# Designing a minibinder against YoeB

The target is the bacterial putative mRNA interferase YoeB.

Target sequence: MKRERKRVAIFQPEFREDLRFWGKTERSAAIRVLDLIEAAMRDPLEGPGKPEPLRYLLAGCWSRRVTQEHRLVYRVTDEAIDFLQARYHY

Starting binder: MPSDDEVDANFKIEAPKAAALIAPSGSDETRSEAFSILKEFLRSADDPDDPESIDAFLDAFEEAVRRRR

Co-folded model of the target and the binder:
Amino acid sequence: MKRERKRVAIFQPEFREDLRFWGKTERSAAIRVLDLIEAAMRDPLEGPGKPEPLRYLLAGCWSRRVTQEHRLVYRVTDEAIDFLQARYHY
Amino acid sequence: MPSDDEVDANFKIEAPKAAALIAPSGSDETRSEAFSILKEFLRSADDPDDPESIDAFLDAFEEAVRRRR
């Protein structure tokens, strides 16, 4: 909504576990997740990974493709981007 | 001379400090530099199953960005 708003990044416990998993098992996926985070911090609604808004219980969250089977999921508020997970489909 | 394990441990200590120094301004370039440090660590580490380095980096990044609020 507000393009000049400086958002903080919050990395939730499940996201941290997922990033550690990727670093251990498929390093290229970990790097991709970091690339997607950089892009989301720059513009949470547009950019690489086909960002898509989520619905229902995840309203306010967005999804970007890490791999064919895995997604980066994050919540966007005026004040923060809250990174929730980086494995599985939402 | 430090061993490979000591070099890896020193990098893990230095990466959170670098991220903390970069993030206080909150510019896109500063954030990109912080993540470049972690990405370079992931590319170069022989044993990437050290969860403390990733968490330490993310903690430092969160703290640095939060200070601007």
């Amino acid at each position: 909504m507000k393009r000049e708003r400086k958002r903080v990044a919050i990395f939730q416990p499940e996201f941290r576990e997922d990033l550690r998993f990727w670093g251990k098992t498929e390093r290229s996926a970990a790097i991709r997740v970091l690339d997607l985070i950089e892009a989301a911090m720059r513009d949470p609604l547009e950019g690489p990974g086909k960002p898509e808004p989520l619905r229902y219980l995840l309203a306010g969250c967005w999804s970007r493709r890490v791999t064919q089977e895995h997604r980066l999921v994050y919540r966007v508020t005026d004040e923060a981007i809250d990174f929730l997970q980086a494995r599985y489909h939402y | 001379m430090p061993s490979d394990d000591e070099v890896d441990a020193n990098f893990k200590i230095e990466a959170p400090k670098a991220a903390a120094l970069i993030a206080p301004s909150g510019s896109d370039e500063t954030r990109s530099e912080a993540f470049s440090i972690l990405k370079e660590f992931l590319r170069s580490a022989d044993d990437p199953d050290d969860p403390e380095s990733i968490d330490a980096f993310l903690d430092a990044f969160e703290e640095a960005v939060r200070r601007r609020r």

All structures and outcomes here are computed rather than measured, with each effect judged by comparing predicted interfaces.

## Design 1: Asp50Ala

Problem: What does Asp50Ala, in the binder's third helix, do to the starting design?

Solution: It brings a predicted gain and becomes the running best. Asp50 has no stable partner, while Ala50 brushes the target's Gly23 and Arg27. A backbone hydrogen bond to Arg27 passes from binder Ala45 to Ser44, and binder Asp55 now packs against target Arg20. A small, helix-friendly side chain probably lets the two helices settle together.

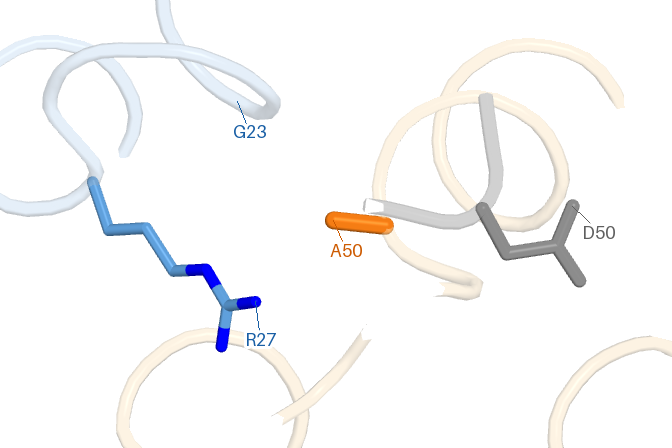
Asp50Ala beside target Gly23 and Arg27, with the old binder overlaid on the new pose, the old side chain gray, the new one orange and target residues blue. Only one of the repeated predictions is pictured each time, with dashes for its possible hydrogen bonds; the discussion ignores those that don't recur across predictions.

## Design 2: Asp47Gln + Pro51Tyr + Ile54Glu + Glu62Met

Problem: How does the third helix take Asp47Gln + Pro51Tyr + Ile54Glu + Glu62Met?

Solution: The result is a predicted loss, with no reliable pose. In the running best, binder Ile54 rests on target Leu19, and binder Glu62 forms a salt bridge with target Arg16. Placing a charge against leucine or removing that bridge could hurt, though no single swap can be blamed.

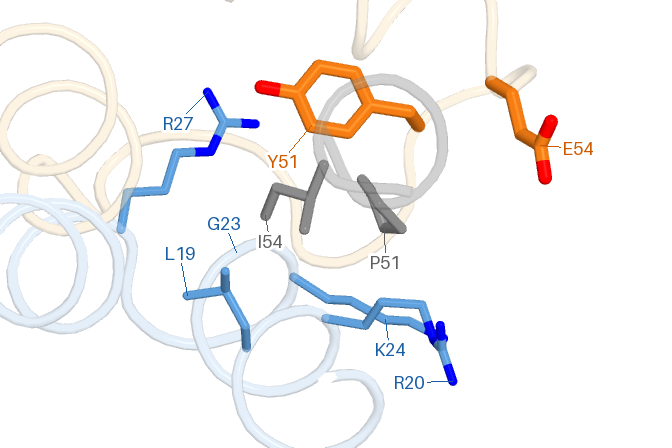
Ile54Glu and Pro51Tyr overlaid on the earlier pose, near target Leu19, Arg20 and Lys24.

## Design 3: Asp59Ala

Problem: Does Asp59Ala, which takes a charge off the third helix, make a difference?

Solution: The prediction is essentially unchanged, and the running best keeps Asp59. Alanine gives up a salt bridge to target Arg16 and finds no replacement. Binder Asp55 and Glu62 also pair with that arginine, which may make a third acid dispensable.

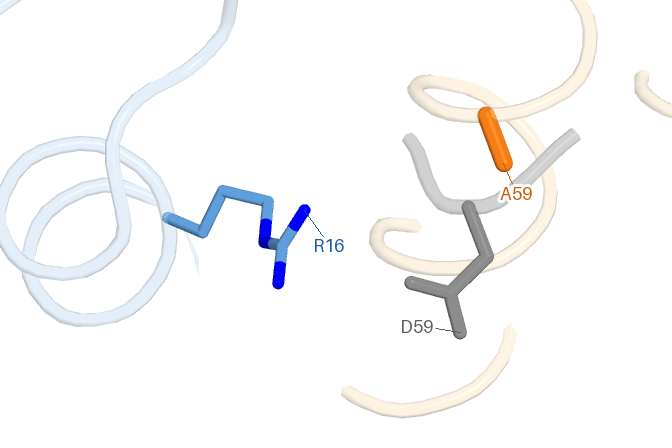
Asp59Ala beside target Arg16.

## Design 4: Leu42Phe + Arg43Tyr + Ile54Phe

Problem: What happens when Leu42Phe + Arg43Tyr + Ile54Phe adds aromatic rings to the second and third helices?

Solution: A large predicted loss follows, and the binder cannot be placed with confidence. Before the swaps, Leu42 and Arg43 both lie against target Ile31, and Ile54 against target Leu19. Three rigid rings may be too bulky where the helices already meet.

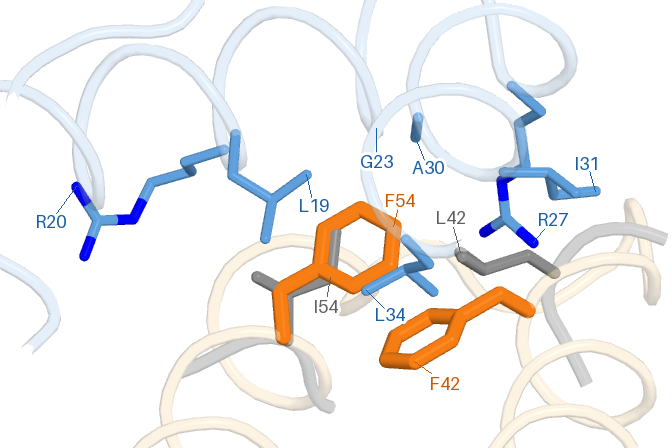
Leu42Phe and Ile54Phe facing target Leu19, Arg27, Ile31 and Leu34.

## Design 5: Arg43Phe

Problem: How does Arg43Phe, in the second helix, fare alone?

Solution: It gives a predicted loss. Phe43 keeps the contact with target Ile31 and adds packing and a backbone hydrogen bond to target Arg27. However, binder Leu42 leaves Ile31, and binder Ser44 and Asp47 lose their backbone hydrogen bonds to Arg27. The ring seems to cost its neighbors more than it contributes.

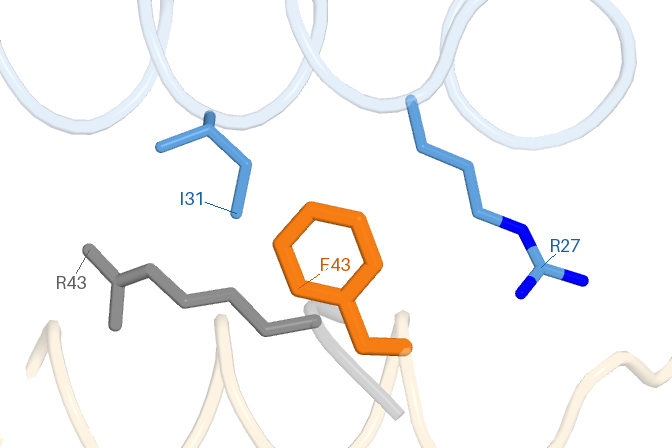
Arg43Phe with target Arg27 and Ile31.

## Design 6: Phe35Tyr + Ser44Asp

Problem: What comes of making the second helix more polar with Phe35Tyr + Ser44Asp?

Solution: The pair produces a predicted loss and an uncertain pose. In the running best, Phe35 sits against target Leu34, Ile37 and Glu38, where an added hydroxyl might be awkward to bury. Binder Ser44 has a backbone hydrogen bond to target Arg27, which an acid would not necessarily improve. Either swap could be responsible.

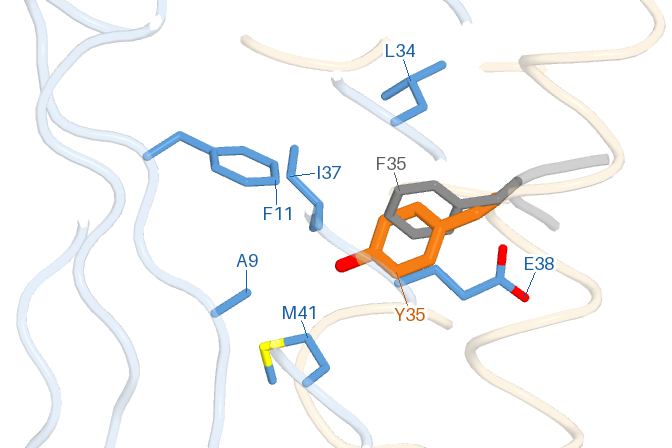
Phe35Tyr among target Leu34, Ile37, Glu38 and Met41.

## Design 7: Leu38Arg + Asp46Phe + Phe61Leu + Glu62Arg

Problem: Where does Leu38Arg + Asp46Phe + Phe61Leu + Glu62Arg, spanning two helices and their connecting loop, lead?

Solution: It leads to a large predicted loss, without a dependable pose. Binder Leu38 had covered target Leu34, and binder Phe61 had covered target Ala9 and Phe11. The swaps put a charge on the first greasy patch and shrink the cover on the second. Arg62 may also repel target Arg16, the former partner of Glu62.

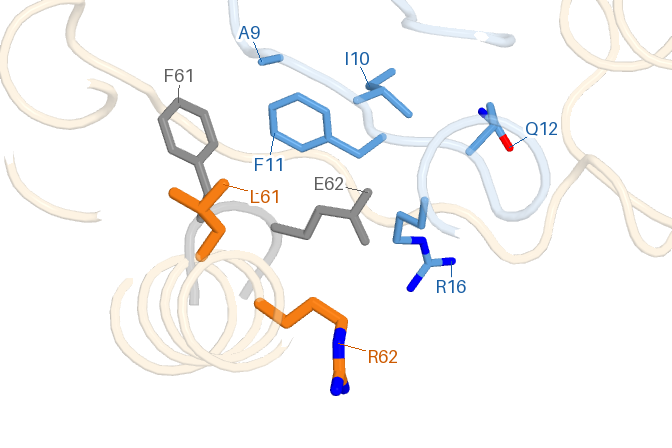
Glu62Arg and Phe61Leu near target Ala9, Phe11 and Arg16.

## Design 8: Asp47Thr + Pro51Leu

Problem: What is the effect of Asp47Thr + Pro51Leu, early in the third helix?

Solution: This is a predicted gain, and both swaps join the running best. Thr47 trades a backbone hydrogen bond to target Arg27 for packing against target Lys24. Whereas Pro51 touched Lys24, Leu51 reaches target Arg20 and Gly23. Binder Ala45 also takes back the Arg27 hydrogen bond from Ser44. Leucine may offer more nonpolar surface and a more regular helix, but the credit belongs to the pair.

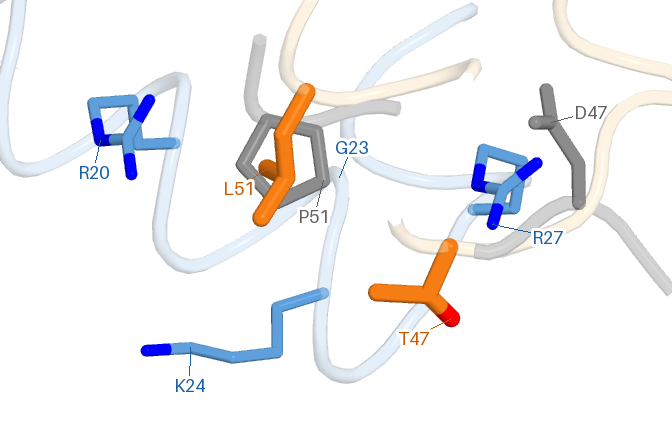
Pro51Leu and Asp47Thr with target Arg20, Gly23, Lys24 and Arg27.

## Design 9: Ala50Gln

Problem: How does the third helix respond to the longer, polar side chain of Ala50Gln?

Solution: The swap registers a predicted loss. Ala50 nestles against target Arg27, but Gln50 finds no lasting contact. Although new contacts appear elsewhere, binder Thr47 leaves target Lys24 and binder Leu51 leaves target Arg20. Since alanine also outperforms aspartate, this spot appears to favor something small and nonpolar.

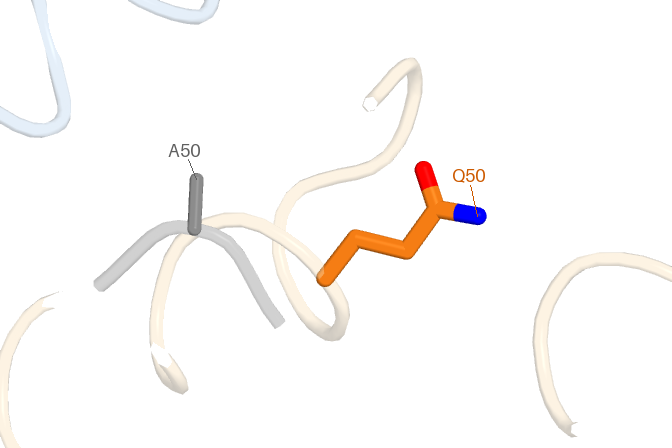
Ala50Gln, with the old binder overlaid on the new pose and no target residue near enough to draw.

## Design 10: Phe35Tyr + Ala50Glu + Leu51Asp + Asp55Met

Problem: What follows from Phe35Tyr + Ala50Glu + Leu51Asp + Asp55Met, in the second and third helices?

Solution: The predicted loss is large, and no trustworthy pose emerges. Methionine cannot form the salt bridges that Asp55 makes with target Arg16 and Arg20. Acids also replace Ala50 and Leu51, which had packed against target Arg27 and Arg20. A nearby arginine need not call for an acid, because its long side chain also offers a packing surface.

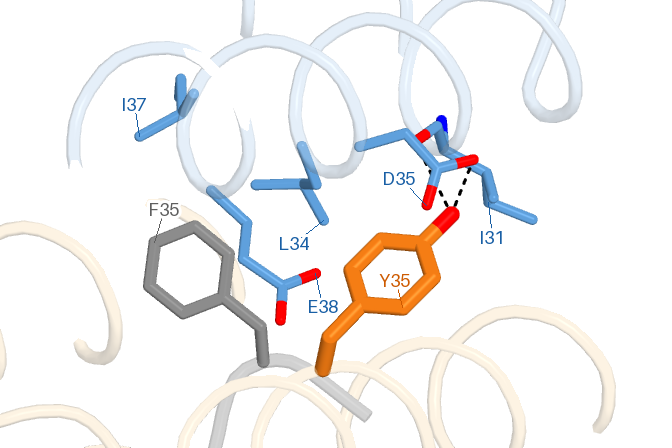
Phe35Tyr near target Leu34, Ile37 and Glu38.

## Design 11: Ile22Ala + Phe35Leu + Ala45Gly + Leu58Phe

Problem: How does Ile22Ala + Phe35Leu + Ala45Gly + Leu58Phe, touching all three helices and a loop, compare with the running best?

Solution: It yields a predicted gain, and all four swaps are carried forward. Phe58 keeps leucine's contacts with target Phe11 and Arg16 and extends to Phe15 and Leu19, plausibly filling a hydrophobic patch better. Leu35 retains only target Glu38, while Gly45 preserves the backbone hydrogen bond to target Arg27.

The first helix also engages. Binder Ala22 grazes target Val8, and Pro24 packs against it, while binder Leu21 touches target Met41 and forms a backbone-to-backbone hydrogen bond with target Ala9. Binder Arg31 and Val65 let go of Met41 and Val8. Each swap's share is unknown.

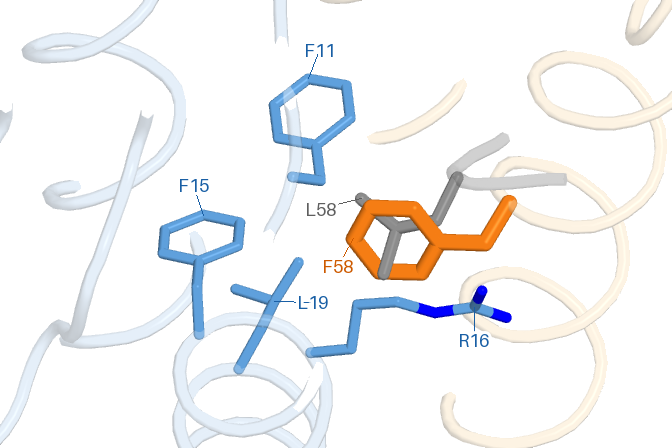
Leu58Phe among target Phe11, Phe15, Arg16 and Leu19.

## Design 12: Arg31Tyr + Arg43Ser + Asp46Leu + Leu51Phe

Problem: What does Arg31Tyr + Arg43Ser + Asp46Leu + Leu51Phe do, from the second helix through to the third?

Solution: It causes a large predicted loss and leaves the binder's placement unresolved. Arg31 had leaned on target Lys6 and hydrogen-bonded to the backbone of target Arg7, a reach tyrosine may not reproduce. Serine is probably too short to replace Arg43 against target Ile31, though the other swaps may contribute too.

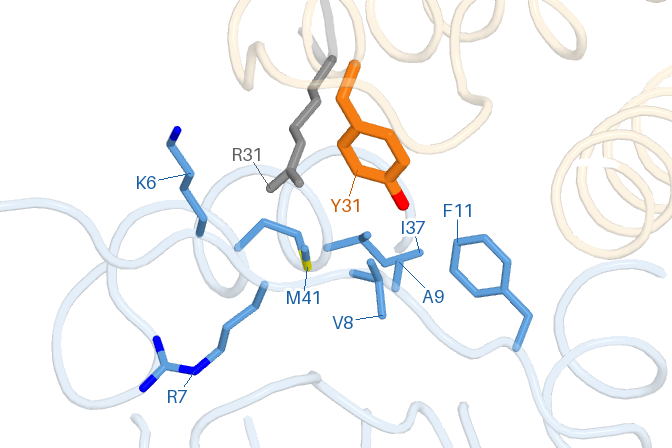
Arg31Tyr near target Lys6, Arg7, Val8 and Met41.

## Design 13: Gly26Asp + Asp46Thr

Problem: How do the loop swaps Gly26Asp + Asp46Thr play out?

Solution: They end in a large predicted loss. Both positions only skim the target before and after, so their own contacts explain little. Elsewhere, binder Leu21 and Pro24 lose their hold on target Ala9, Met41 and Val8, although binder Glu62 regains target Phe11. Glycine may permit a turn that positions the first helix.

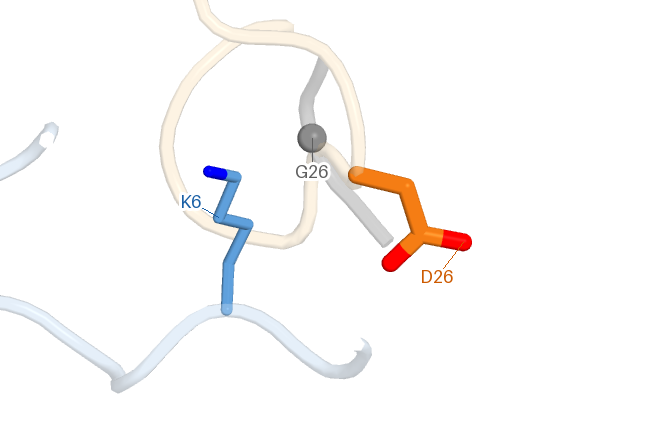
Gly26Asp beside target Lys6.

## Design 14: Pro24Ser

Problem: What changes with Pro24Ser, at the end of the first helix?

Solution: The outcome is a predicted loss. Pro24 rests against target Val8, whereas serine has no consistent partner. Binder Leu21 also releases target Ala9 and Met41, and binder Asp28 stops packing against target Arg42. Binder Arg31 recovers Met41, apparently too little to compensate.

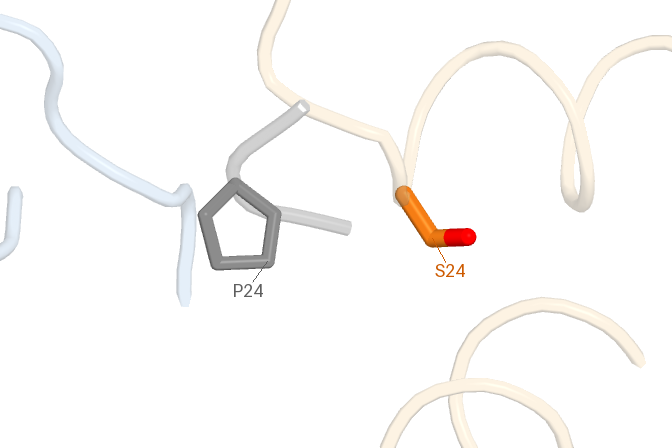
Pro24Ser, with the old binder overlaid on the new pose and no target residue within drawing range.

## Design 15: Arg43Leu + Ile54Ser

Problem: What results from shortening side chains in the second and third helices with Arg43Leu + Ile54Ser?

Solution: A large predicted loss results, with no convincing pose. In the running best, Ile54 lies against target Leu19 and Arg20, and a small, polar serine would likely leave that surface poorly covered. Replacing Arg43 against target Ile31 may add to the cost.

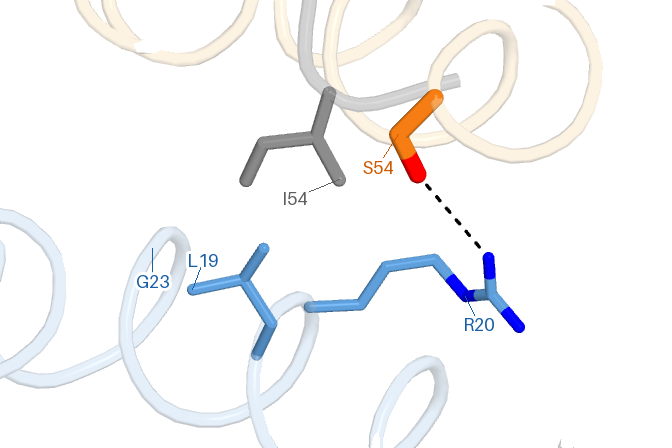
Ile54Ser facing target Leu19, Arg20 and Gly23.

## Design 16: Ala22Thr + Glu62Leu

Problem: How does the binder fare with Ala22Thr + Glu62Leu, in its first and third helices?

Solution: It suffers a large predicted loss, and the pose shifts. Leu62 only brushes target Arg16, where glutamate made a salt bridge. Thr22 meets target Ile10 instead of grazing Val8, and binder Ile13 finds target Leu58, but binder Leu21 and Pro24 lose their contacts. The missing charge, the added bulk at position 22 or both could drive the shift.

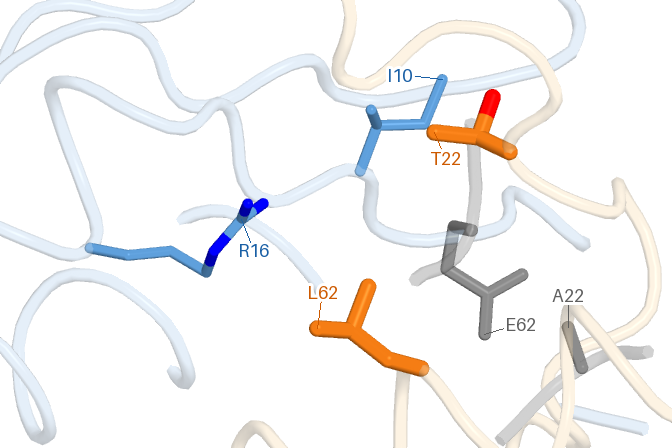
Ala22Thr and Glu62Leu with target Ile10 and Arg16, the old binder overlaid on the new pose.

## Design 17: Ala23Val + Pro24Ser + Asp46Thr

Problem: What is the effect of Ala23Val + Pro24Ser + Asp46Thr, in the first helix and the second loop?

Solution: Together they give a predicted gain and form the new running best. Ala23 only grazed target Val8, but Val23 packs against target Phe11. Ser24 again loses Val8, and Thr46, like aspartate, merely skims target Arg27. Binder Leu21 releases target Ala9 and Met41, while binder Arg31 moves from target Lys6 to Met41.

Pro24Ser alone is a predicted loss, so its companions evidently offset or alter its effect. Valine's hydrophobic contact is a plausible reason, although it is not tested separately.

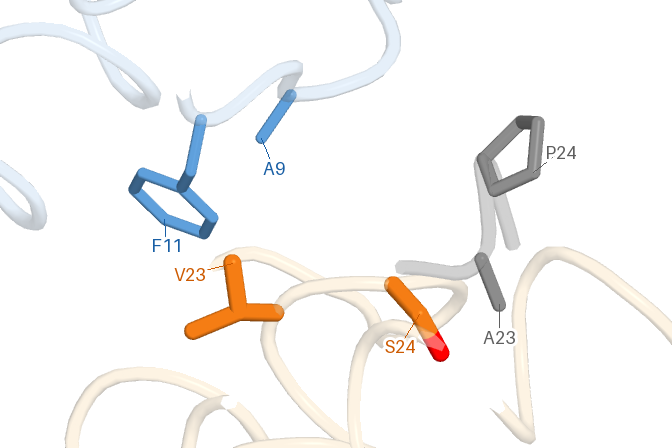
Ala23Val and Pro24Ser with target Ala9 and Phe11, the old binder overlaid on the new pose.

## Design 18: Arg31Leu + Leu42Tyr + Asp55Glu + Phe61Met

Problem: Where does Arg31Leu + Leu42Tyr + Asp55Glu + Phe61Met, in the second and third helices, leave the design?

Solution: It shows a large predicted loss. Leu31 keeps target Met41, and Tyr42 spreads over target Gly23, Arg27, Ala30, Ile31 and Leu34. Yet Glu55 loses the bridge to target Arg16, and Met61 loses target Ala9. Binder Val23, Asp28 and Ala50 also stop packing against target Phe11, Arg42 and Arg27, respectively. One well-connected ring apparently cannot make up for looser contacts elsewhere.

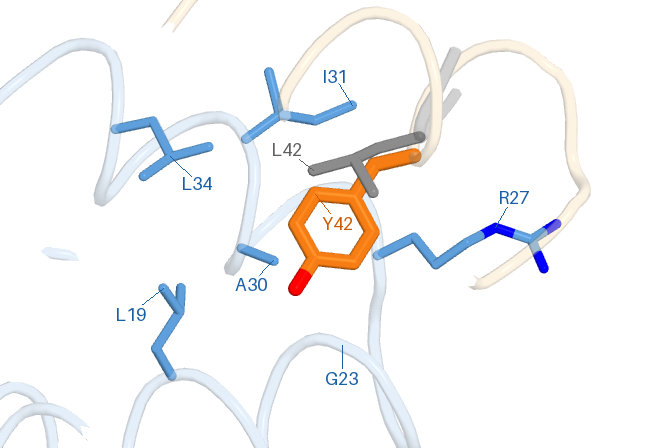
Leu42Tyr among target Gly23, Arg27, Ala30, Ile31 and Leu34.

## The final design

Design 17 is the overall best, a large predicted gain over the start. It carries Ile22Ala + Ala23Val + Pro24Ser + Phe35Leu + Ala45Gly + Asp46Thr + Asp47Thr + Asp50Ala + Pro51Leu + Leu58Phe, and its interface is modelled with confidence.

Final sequence: MPSDDEVDANFKIEAPKAAALAVSSGSDETRSEALSILKEFLRSGTTPDALESIDAFFDAFEEAVRRRR

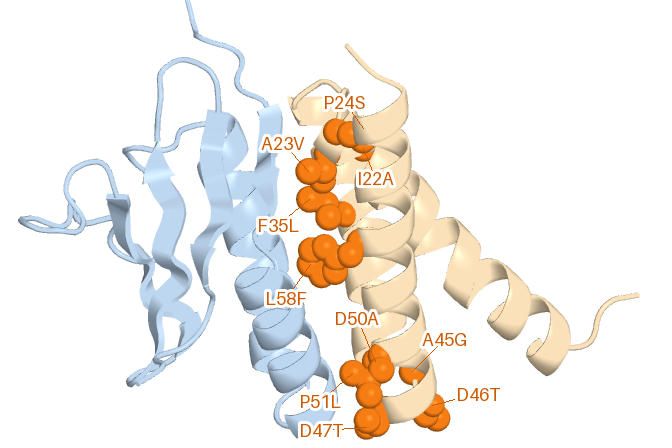
The final complex, with the target pale blue, the binder pale orange and side chains that differ from the start as orange spheres.

## What YoeB wants from a binder

The predictions favor hydrophobic cover over target Ala9, Phe11, Phe15 and Leu19, supplied by binder Val23, Ile54, Phe57, Phe58 and Phe61. Further along, binder Leu38 and the long side chains of Lys39 and Arg43 cover target Ile31 and Leu34.

They also favor complementary charges around that core. Binder Asp55 pairs with target Arg16 and Arg20, Glu62 with target Arg16, Lys39 with target Asp35 and Glu38, and Asp28 with target Arg42. Binder Asp59 appears optional.

Near target Arg20, Lys24 and Arg27, the favored arrangement is a small binder Ala50, flanked by Thr47 and Leu51, with backbone hydrogen bonds from Leu42 and Gly45 to Arg27.

Single swaps argue against larger polar residues at binder position 50 and phenylalanine at 43. Combined swaps suggest, less directly, avoiding polar residues at 38 and 54, rings at 42, and replacement of Gly26, Asp55 or Glu62. A new contact is worth judging by what happens to the rest of the predicted interface.